Q: The target is a retroviral aspartyl protease from the TACK group.

Target sequence: MGFLRIKARIWNVEDLSRATEVELLADTGAIYTVLPSSLLKSLGVKPIGRRRFRLTDNRIVERDIGVIGIQIGDRWSYTPVVFGDEGVYILGAVTLEELGLEVDPVKGVLKPAELLLF

Starting minibinder: EKIKEILQKILKEFIEILKKLLLPFWDERAERIEERRKSGKSSDFKFKYFKFDRIYKIIKRLFQILVEIIELLKKEQ

Predicted complex (target, then binder):
């Protein structure tokens, strides 16, 4: 039970016809959603900035960051996305919070996040 | 037709501005998530950023409206 694979639909926010379905790994360690740079470029997603990230081997890399639309089930939002290496499909915590979702580590699924309203 | 192209270009410029306005809110969220992970608090199932920066919601709404307008302009022939 080390990871959870989630089907998501992603799209170019400037051209909704440029959309595809991907399978993302919901990893407990990821802050940002990461997709292959080649995939994002094929969808026409343009970088709008750069960010520095620490890799698991303690190297610091600089990556482009952009914005996509993302939908999981009946929930969707805009989300930041990192232009990553080939084969990297990670669903990050920022995206989960925007969608109001969290990982259920016991059941290995996504569930609605509990909201505290006073 | 040429007016539609100019309008689409202007709207895409506004969309680029709005993307850059959204990034700081996402950066702040990322910082808070990292801080919670370093503290090790188990009650972190409460990602309580739903206390809602009204400005963030307005920016997201404007962004969505501009996207919808661009899509409508593309469909007009």
């Amino acid at each position: 039970m080390g990871f959870l694979r989630i089907k998501a639909r992603i799209w170019n926010v400037e051209d909704l016809s440029r959309a595809t379905e991907v399978e993302l790994l919901a990893d407990t360690g990821a802050i940002y959603t990461v997709l292959p740079s080649s995939l994002l470029k094929s969808l026409g997603v343009k970088p709008i900035g750069r960010r520095r990230f620490r890799l698991t081997d303690n190297r610091i890399v600089e990556r482009d960051i952009g914005v996509i639309g993302i939908q999981i089930g009946d929930r969707w939002s805009y989300t930041p996305v990192v232009f990553g290496d080939e084969g990297v499909y990670i669903l990050g915590a920022v995206t989960l919070e925007e969608l109001g979702l969290e990982v259920d580590p016991v059941k290995g699924v996504l569930k609605p996040a509990e909201l505290l309203l006073f | 037709e040429k007016i539609k192209e100019i309008l689409q270009k202007i709207l895409k410029e506004f969309i680029e501005i709005l993307k850059k306005l959204l990034l700081p809110f996402w950066d702040e969220r990322a910082e808070r998530i990292e801080e919670r992970r370093k503290s090790g608090k188990s009650s972190d199932f409460k990602f309580k950023y739903f206390k809602f920066d009204r400005i963030y919601k307005i920016i997201k709404r404007l962004f969505q409206i501009l996207v919808e307008i661009i899509e409508l302009l593309k469909k007009e022939q």

A: All structures and outcomes here are model predictions, and none has been tested by experiment.

Q: What does mutating binder lysine 19 to glutamine do?

A: Lys19, in the first helix, forms a salt bridge with target Glu14 and lies against Ile48 and Val67. The modelled interface improves, and the mutation is kept. Gln19 hydrogen-bonds to Glu14, while binder Glu16 pairs with target Lys46. Removing a positive charge near that lysine may help.

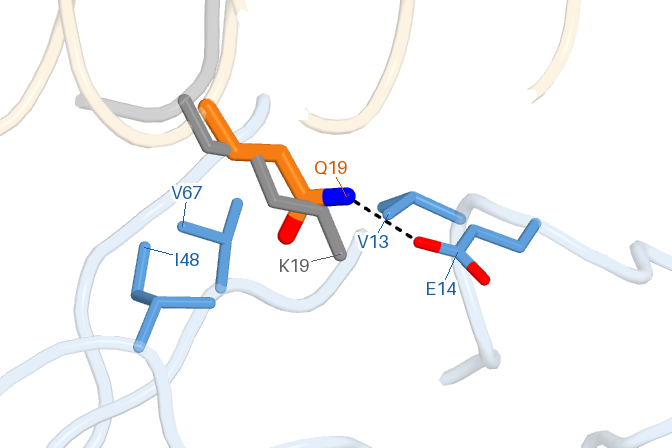
Lysine 19 to glutamine, with the old side chain gray, the new one orange, and target Val13, Glu14, Ile48 and Val67 blue. Here and below, any dashes link polar atoms that lie close in one sampled model; some don't hold up in repeat predictions, and the text doesn't count them.

Q: What about leucine 22 to isoleucine with leucine 23 to isoleucine?

A: Leu22 has no lasting target contact, whereas Leu23 touches target Ile48 and Ile65. This variant scores far below the best design so far. Ile23 loses Ile65, and adjacent beta-branched residues may strain the helix.

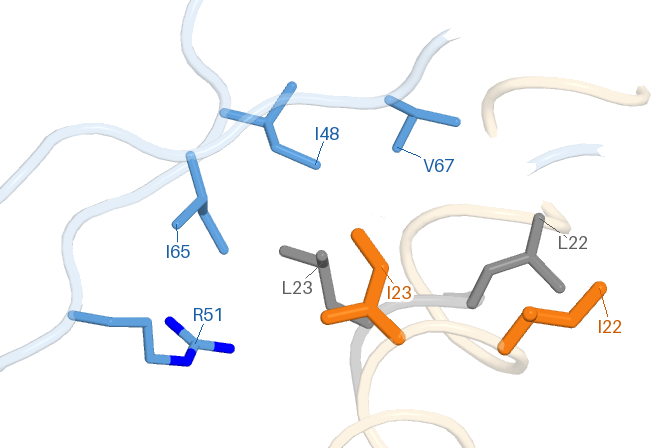
Leucines 22 and 23 to isoleucine, near target Ile48 and Ile65.

Q: And leucine 7 to tyrosine with isoleucine 70 to leucine?

A: Neither original residue consistently reaches the target. The pair is predicted to stabilize the complex, and both carry forward. Leu70, in the second helix, meets target Glu14, while Tyr7 stays off the interface. Leucine's reach or helix preference could contribute, but the two effects cannot be separated.

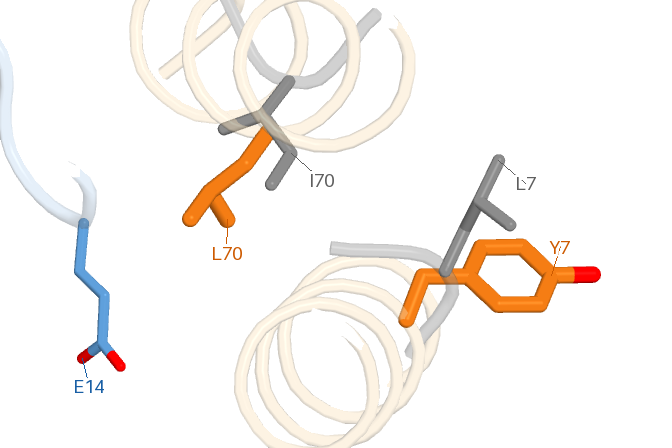
Leucine 7 to tyrosine and isoleucine 70 to leucine, with target Glu14.

Q: How does isoleucine 33 to aspartate fare?

A: Ile33 rests against target Ile31, Ala93, Val94 and Glu97. The modelled interface deteriorates sharply. Aspartate gives up that packing and puts a negative charge beside Glu97, probably adding repulsion to the loss of hydrophobic contact.

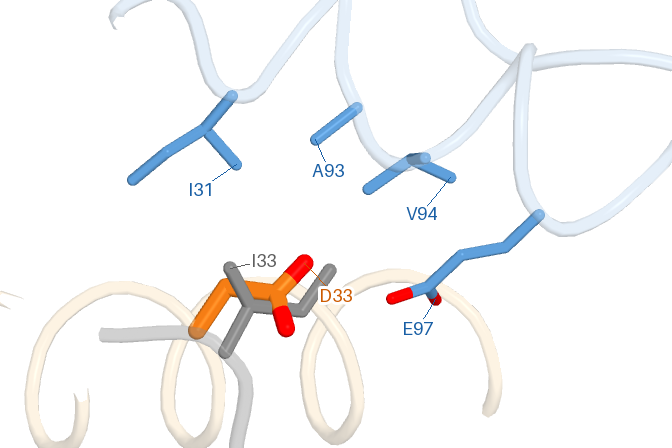
Isoleucine 33 to aspartate, facing target Ile31, Ala93, Val94 and Glu97.

Q: What if the updated design takes leucine 22 to isoleucine and leucine 23 to isoleucine?

A: Again, only Leu23 touches the target, at Ile48 and Ile65. Predicted affinity is much lower. This time Ile23 retains both partners, so lost contacts do not explain the result; a cost within the helix remains plausible.

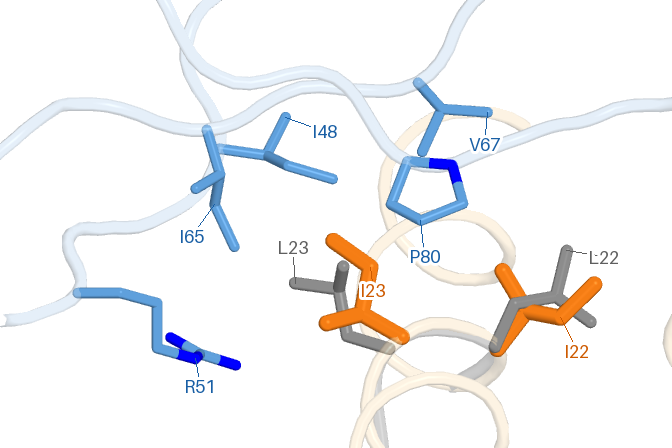
Leucines 22 and 23 to isoleucine, near target Ile48, Ile65 and Pro80.

Q: What comes of lysine 48 to serine with leucine 62 to isoleucine?

A: Both sit in the binder's second helix, currently without stable target contacts. The variant scores about level with the best design so far and is set aside. Neither replacement engages the target, which may be why little changes.

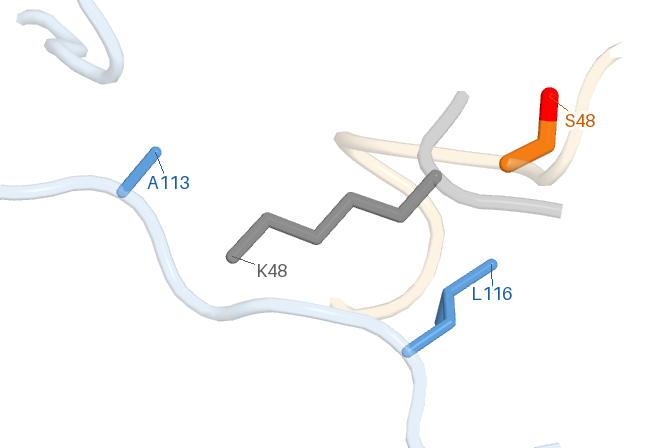
Binder lysine 48 to serine, with target Ala113 and Leu116.

Q: And tryptophan 26 to glycine?

A: Trp26 spans target Val67, Tyr78, Thr79, Pro80, Val94 and Glu98. The mutation is predicted to destabilize the complex severely. Glycine only grazes the surface, and binder Arg29 and Lys60 lose their salt bridges to Glu98. The large ring appears to anchor this region, and glycine may also loosen the helix.

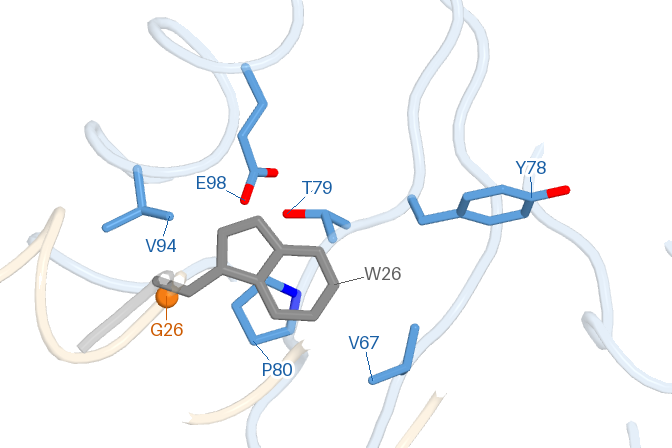
Tryptophan 26 to glycine, among target Val67, Tyr78, Pro80, Val94 and Glu98.

Q: What about aspartate 44 to glutamate with phenylalanine 45 to tyrosine?

A: Asp44 has no regular target partner, and Phe45 just brushes target Glu97. Predicted affinity is essentially unchanged, so neither mutation is kept. Glu44 skims target Glu114 and Tyr45 leans on Leu117, apparently peripheral contacts that add little.

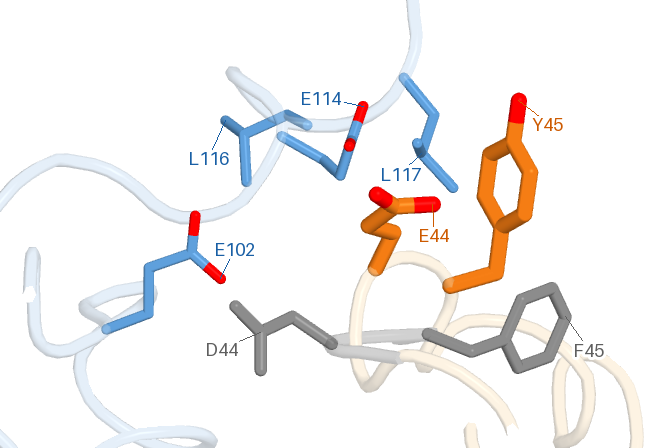
Aspartate 44 to glutamate and phenylalanine 45 to tyrosine, near target Glu114 and Leu117.

Q: How about leucine 23 to phenylalanine?

A: Leu23 covers target Ile48 and Ile65. The modelled interface is about as good as before, and leucine stays. The ring additionally reaches target Gly66, Val67 and Pro80, suggesting room for a larger hydrophobic group without a net reward.

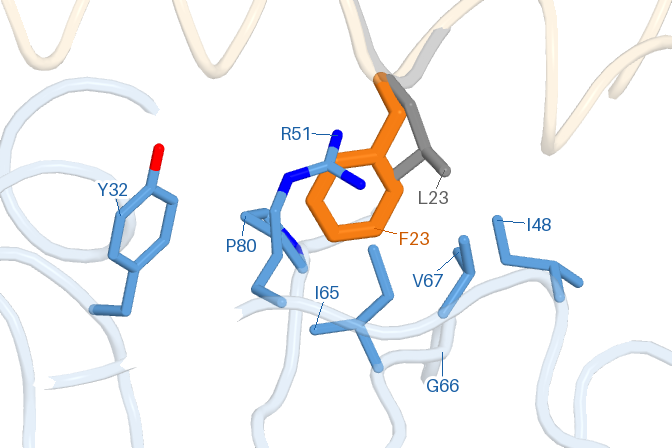
Leucine 23 to phenylalanine, against target Ile48, Ile65, Gly66, Val67 and Pro80.

Q: And leucine 23 to valine with arginine 37 to lysine?

A: Leu23 touches the same two isoleucines; Arg37 lies against target Gly29 and hydrogen-bonds to its backbone. Predicted affinity is lower. Val23 loses target Ile48, and Lys37 bonds to the backbone of target Thr28 instead. Either shorter side chain could be responsible.

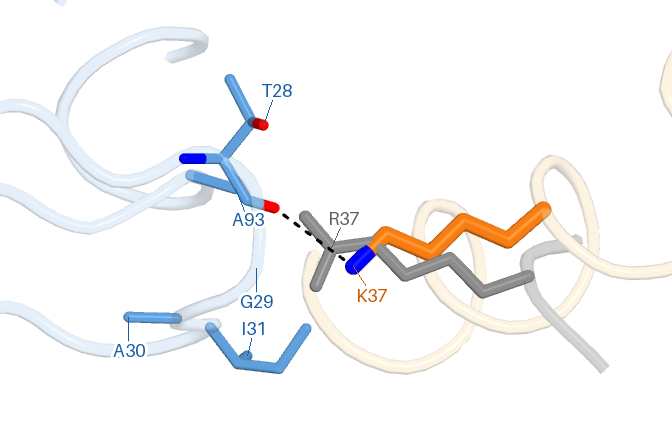
Arginine 37 to lysine, beside target Thr28 and Gly29.

Q: What happens with leucine 23 to isoleucine and tyrosine 49 to arginine?

A: Leu23 contacts target Ile48 and Ile65, while Tyr49 lies off the interface. The prediction hardly moves, and the pair is not adopted. Ile23 keeps both contacts and Arg49 gains none. This suggests the earlier double-isoleucine penalty comes from position 22 or from the combination.

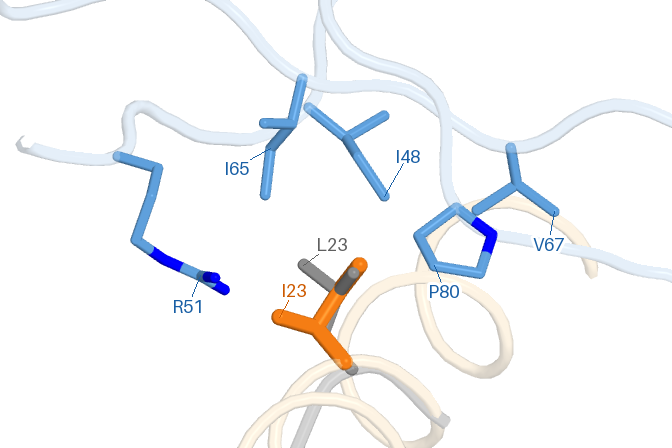
Leucine 23 to isoleucine, beside target Ile48 and Ile65.

Q: And tryptophan 26 to glycine with phenylalanine 63 to methionine?

A: Trp26 covers the patch around target Pro80, and Phe63 touches target Val13 and Tyr78. The modelled interface deteriorates greatly. Gly26 makes scant contact, Met63 keeps only Tyr78, and the salt bridges to target Glu98 disappear again. Losing tryptophan is probably enough to explain this, given its effect alone.

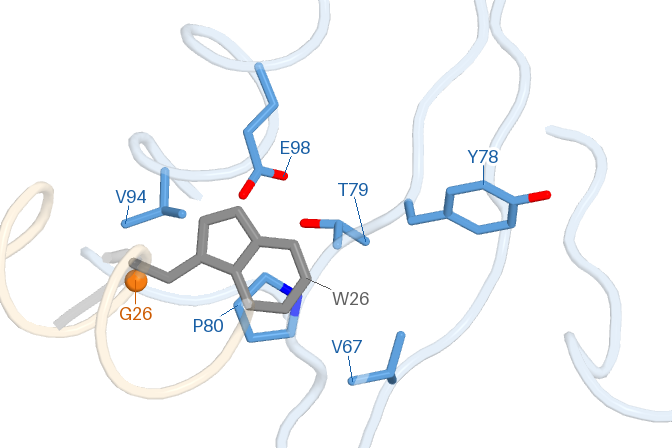
Tryptophan 26 to glycine, with target Tyr78, Pro80, Val94 and Glu98.

Q: What about glutamate 1 to asparagine with valine 67 to isoleucine?

A: Glu1, at the binder's tip, has no persistent target contact; binder Val67 touches target Leu16. This variant scores above the best design so far and replaces it. Ile67 reaches target Val13 and Tyr78 as well as Leu16, while Asn1 remains unengaged. Fuller hydrophobic packing is the likely reason, although neither mutation is tested alone.

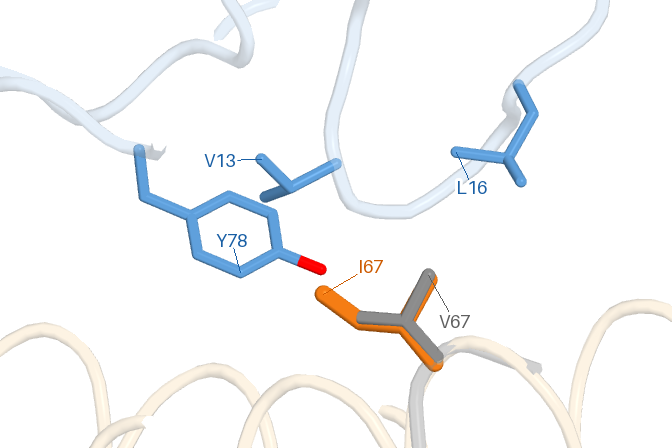
Binder valine 67 to isoleucine, against target Val13, Leu16 and Tyr78.

Q: How do isoleucine 67 to proline and glutamate 71 to glutamine fare?

A: Ile67 has those hydrophobic contacts, while Glu71 sits near target Asp15, touches Leu16 and hydrogen-bonds to its backbone. Predicted affinity is far lower. Pro67 retains only Leu16, and Gln71 preserves the hydrogen bond. Proline probably disrupts both helix and packing, outweighing any relief of charge repulsion.

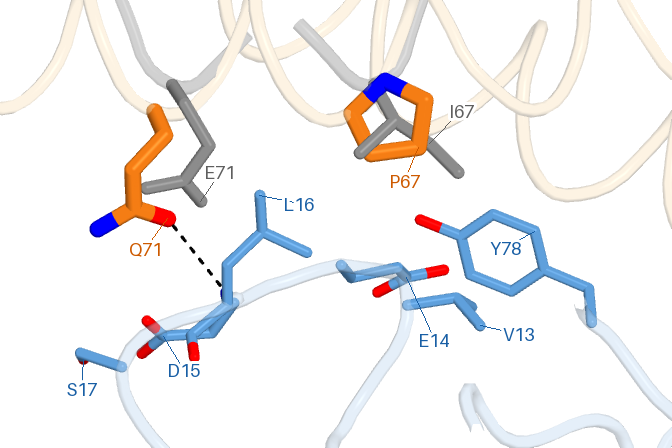
Isoleucine 67 to proline and glutamate 71 to glutamine, near target Val13, Asp15, Leu16 and Tyr78.

Q: And glutamine 19 to glutamate with lysine 74 to methionine?

A: Gln19 now rests on target Ile48 and Val67. Lys74 forms a salt bridge with target Asp15 and a hydrogen bond to the Glu14 backbone. The pair is predicted to destabilize the complex greatly. The binder shifts, Met74 loses both interactions, and Glu19 keeps only Ile48. Both mutations make the binder more negative near an acidic loop, which may explain the loss.

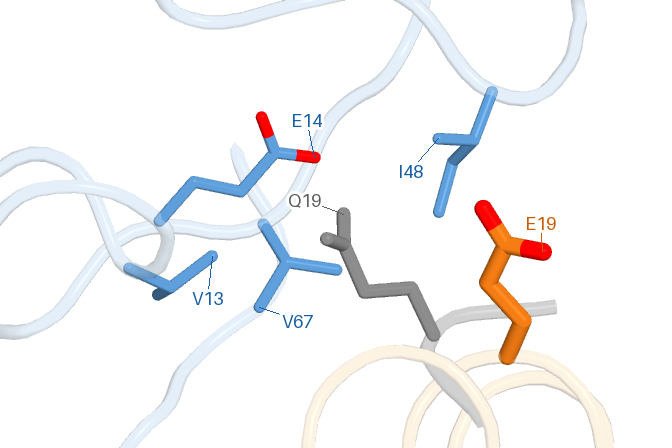
Glutamine 19 to glutamate, with target Glu14, Ile48 and Val67.

Q: What about glutamine 19 to methionine with glutamine 64 to alanine?

A: Gln19 touches target Ile48 and Val67, and Gln64 meets target Trp76 and Tyr78. Predicted affinity stays about the same, so both glutamines remain. Met19 adds contact with target Glu14, while Ala64 loses Trp76. The effects may be small or may cancel.

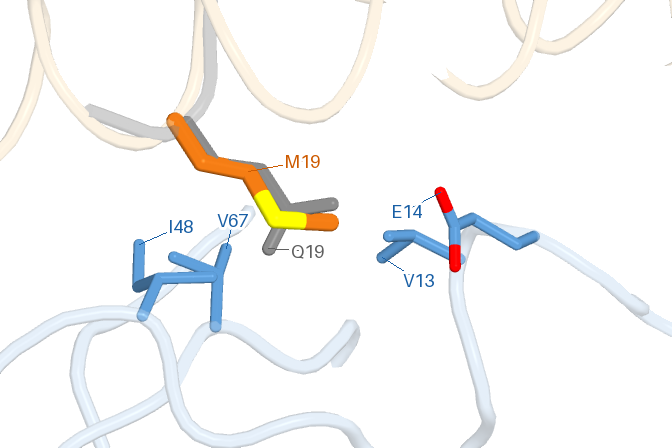
Glutamine 19 to methionine, with target Glu14, Ile48 and Val67.

Q: And phenylalanine 63 to glutamine with lysine 74 to asparagine?

A: Phe63 nestles against target Val13, Val67 and Tyr78, while Lys74 holds target Glu14 and Asp15. The variant scores below the best design so far. Gln63 scarcely reaches Tyr78, and Asn74 keeps the backbone hydrogen bond but loses the salt bridge. Lost aromatic packing, lost charge pairing or both could account for it.

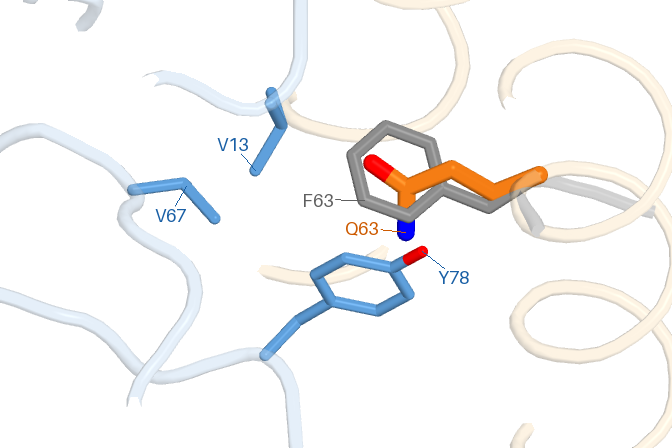
Phenylalanine 63 to glutamine, facing target Val13, Val67 and Tyr78.

Q: Which design is best overall?

A: It combines glutamate 1 to asparagine, leucine 7 to tyrosine, lysine 19 to glutamine, valine 67 to isoleucine and isoleucine 70 to leucine. It scores far above the start, with a confidently predicted interface.

Final sequence: NKIKEIYQKILKEFIEILQKLLLPFWDERAERIEERRKSGKSSDFKFKYFKFDRIYKIIKRLFQILIEILELLKKEQ

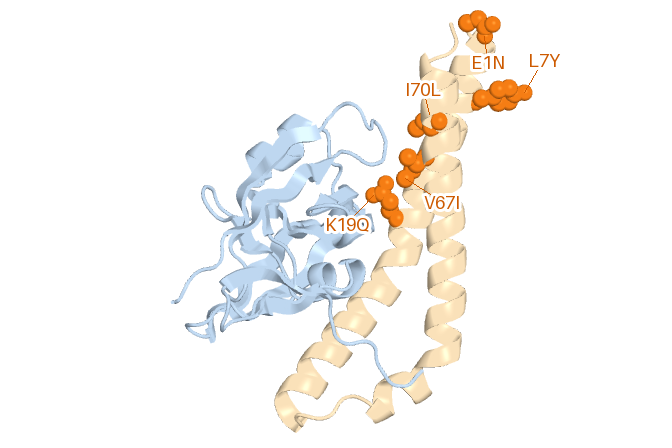
The final complex, with the target pale blue, the binder pale orange and the mutated side chains as orange spheres.

Q: What does this target want from a binder?

A: The predictions favor a hydrophobic face built around binder Trp26 and Ile33. Leu23 supports it, with phenylalanine also tolerated, while Phe63 and Ile67 cover target Val13 and Tyr78. Around that face, they favor neutral glutamine over lysine at binder position 19, and retain Arg29 and Lys60 opposite target Glu98, and Lys74 opposite target Asp15. Tyr7 and Leu70 are favored as a pair, and the evidence for binder positions 63, 67 and 74 likewise comes from combined mutations.

The predictions argue against removing the tryptophan, placing acidic residues near target Glu97 or the Glu14–Asp15 loop, putting glycine or proline at helical contact positions, and using isoleucine at both 22 and 23.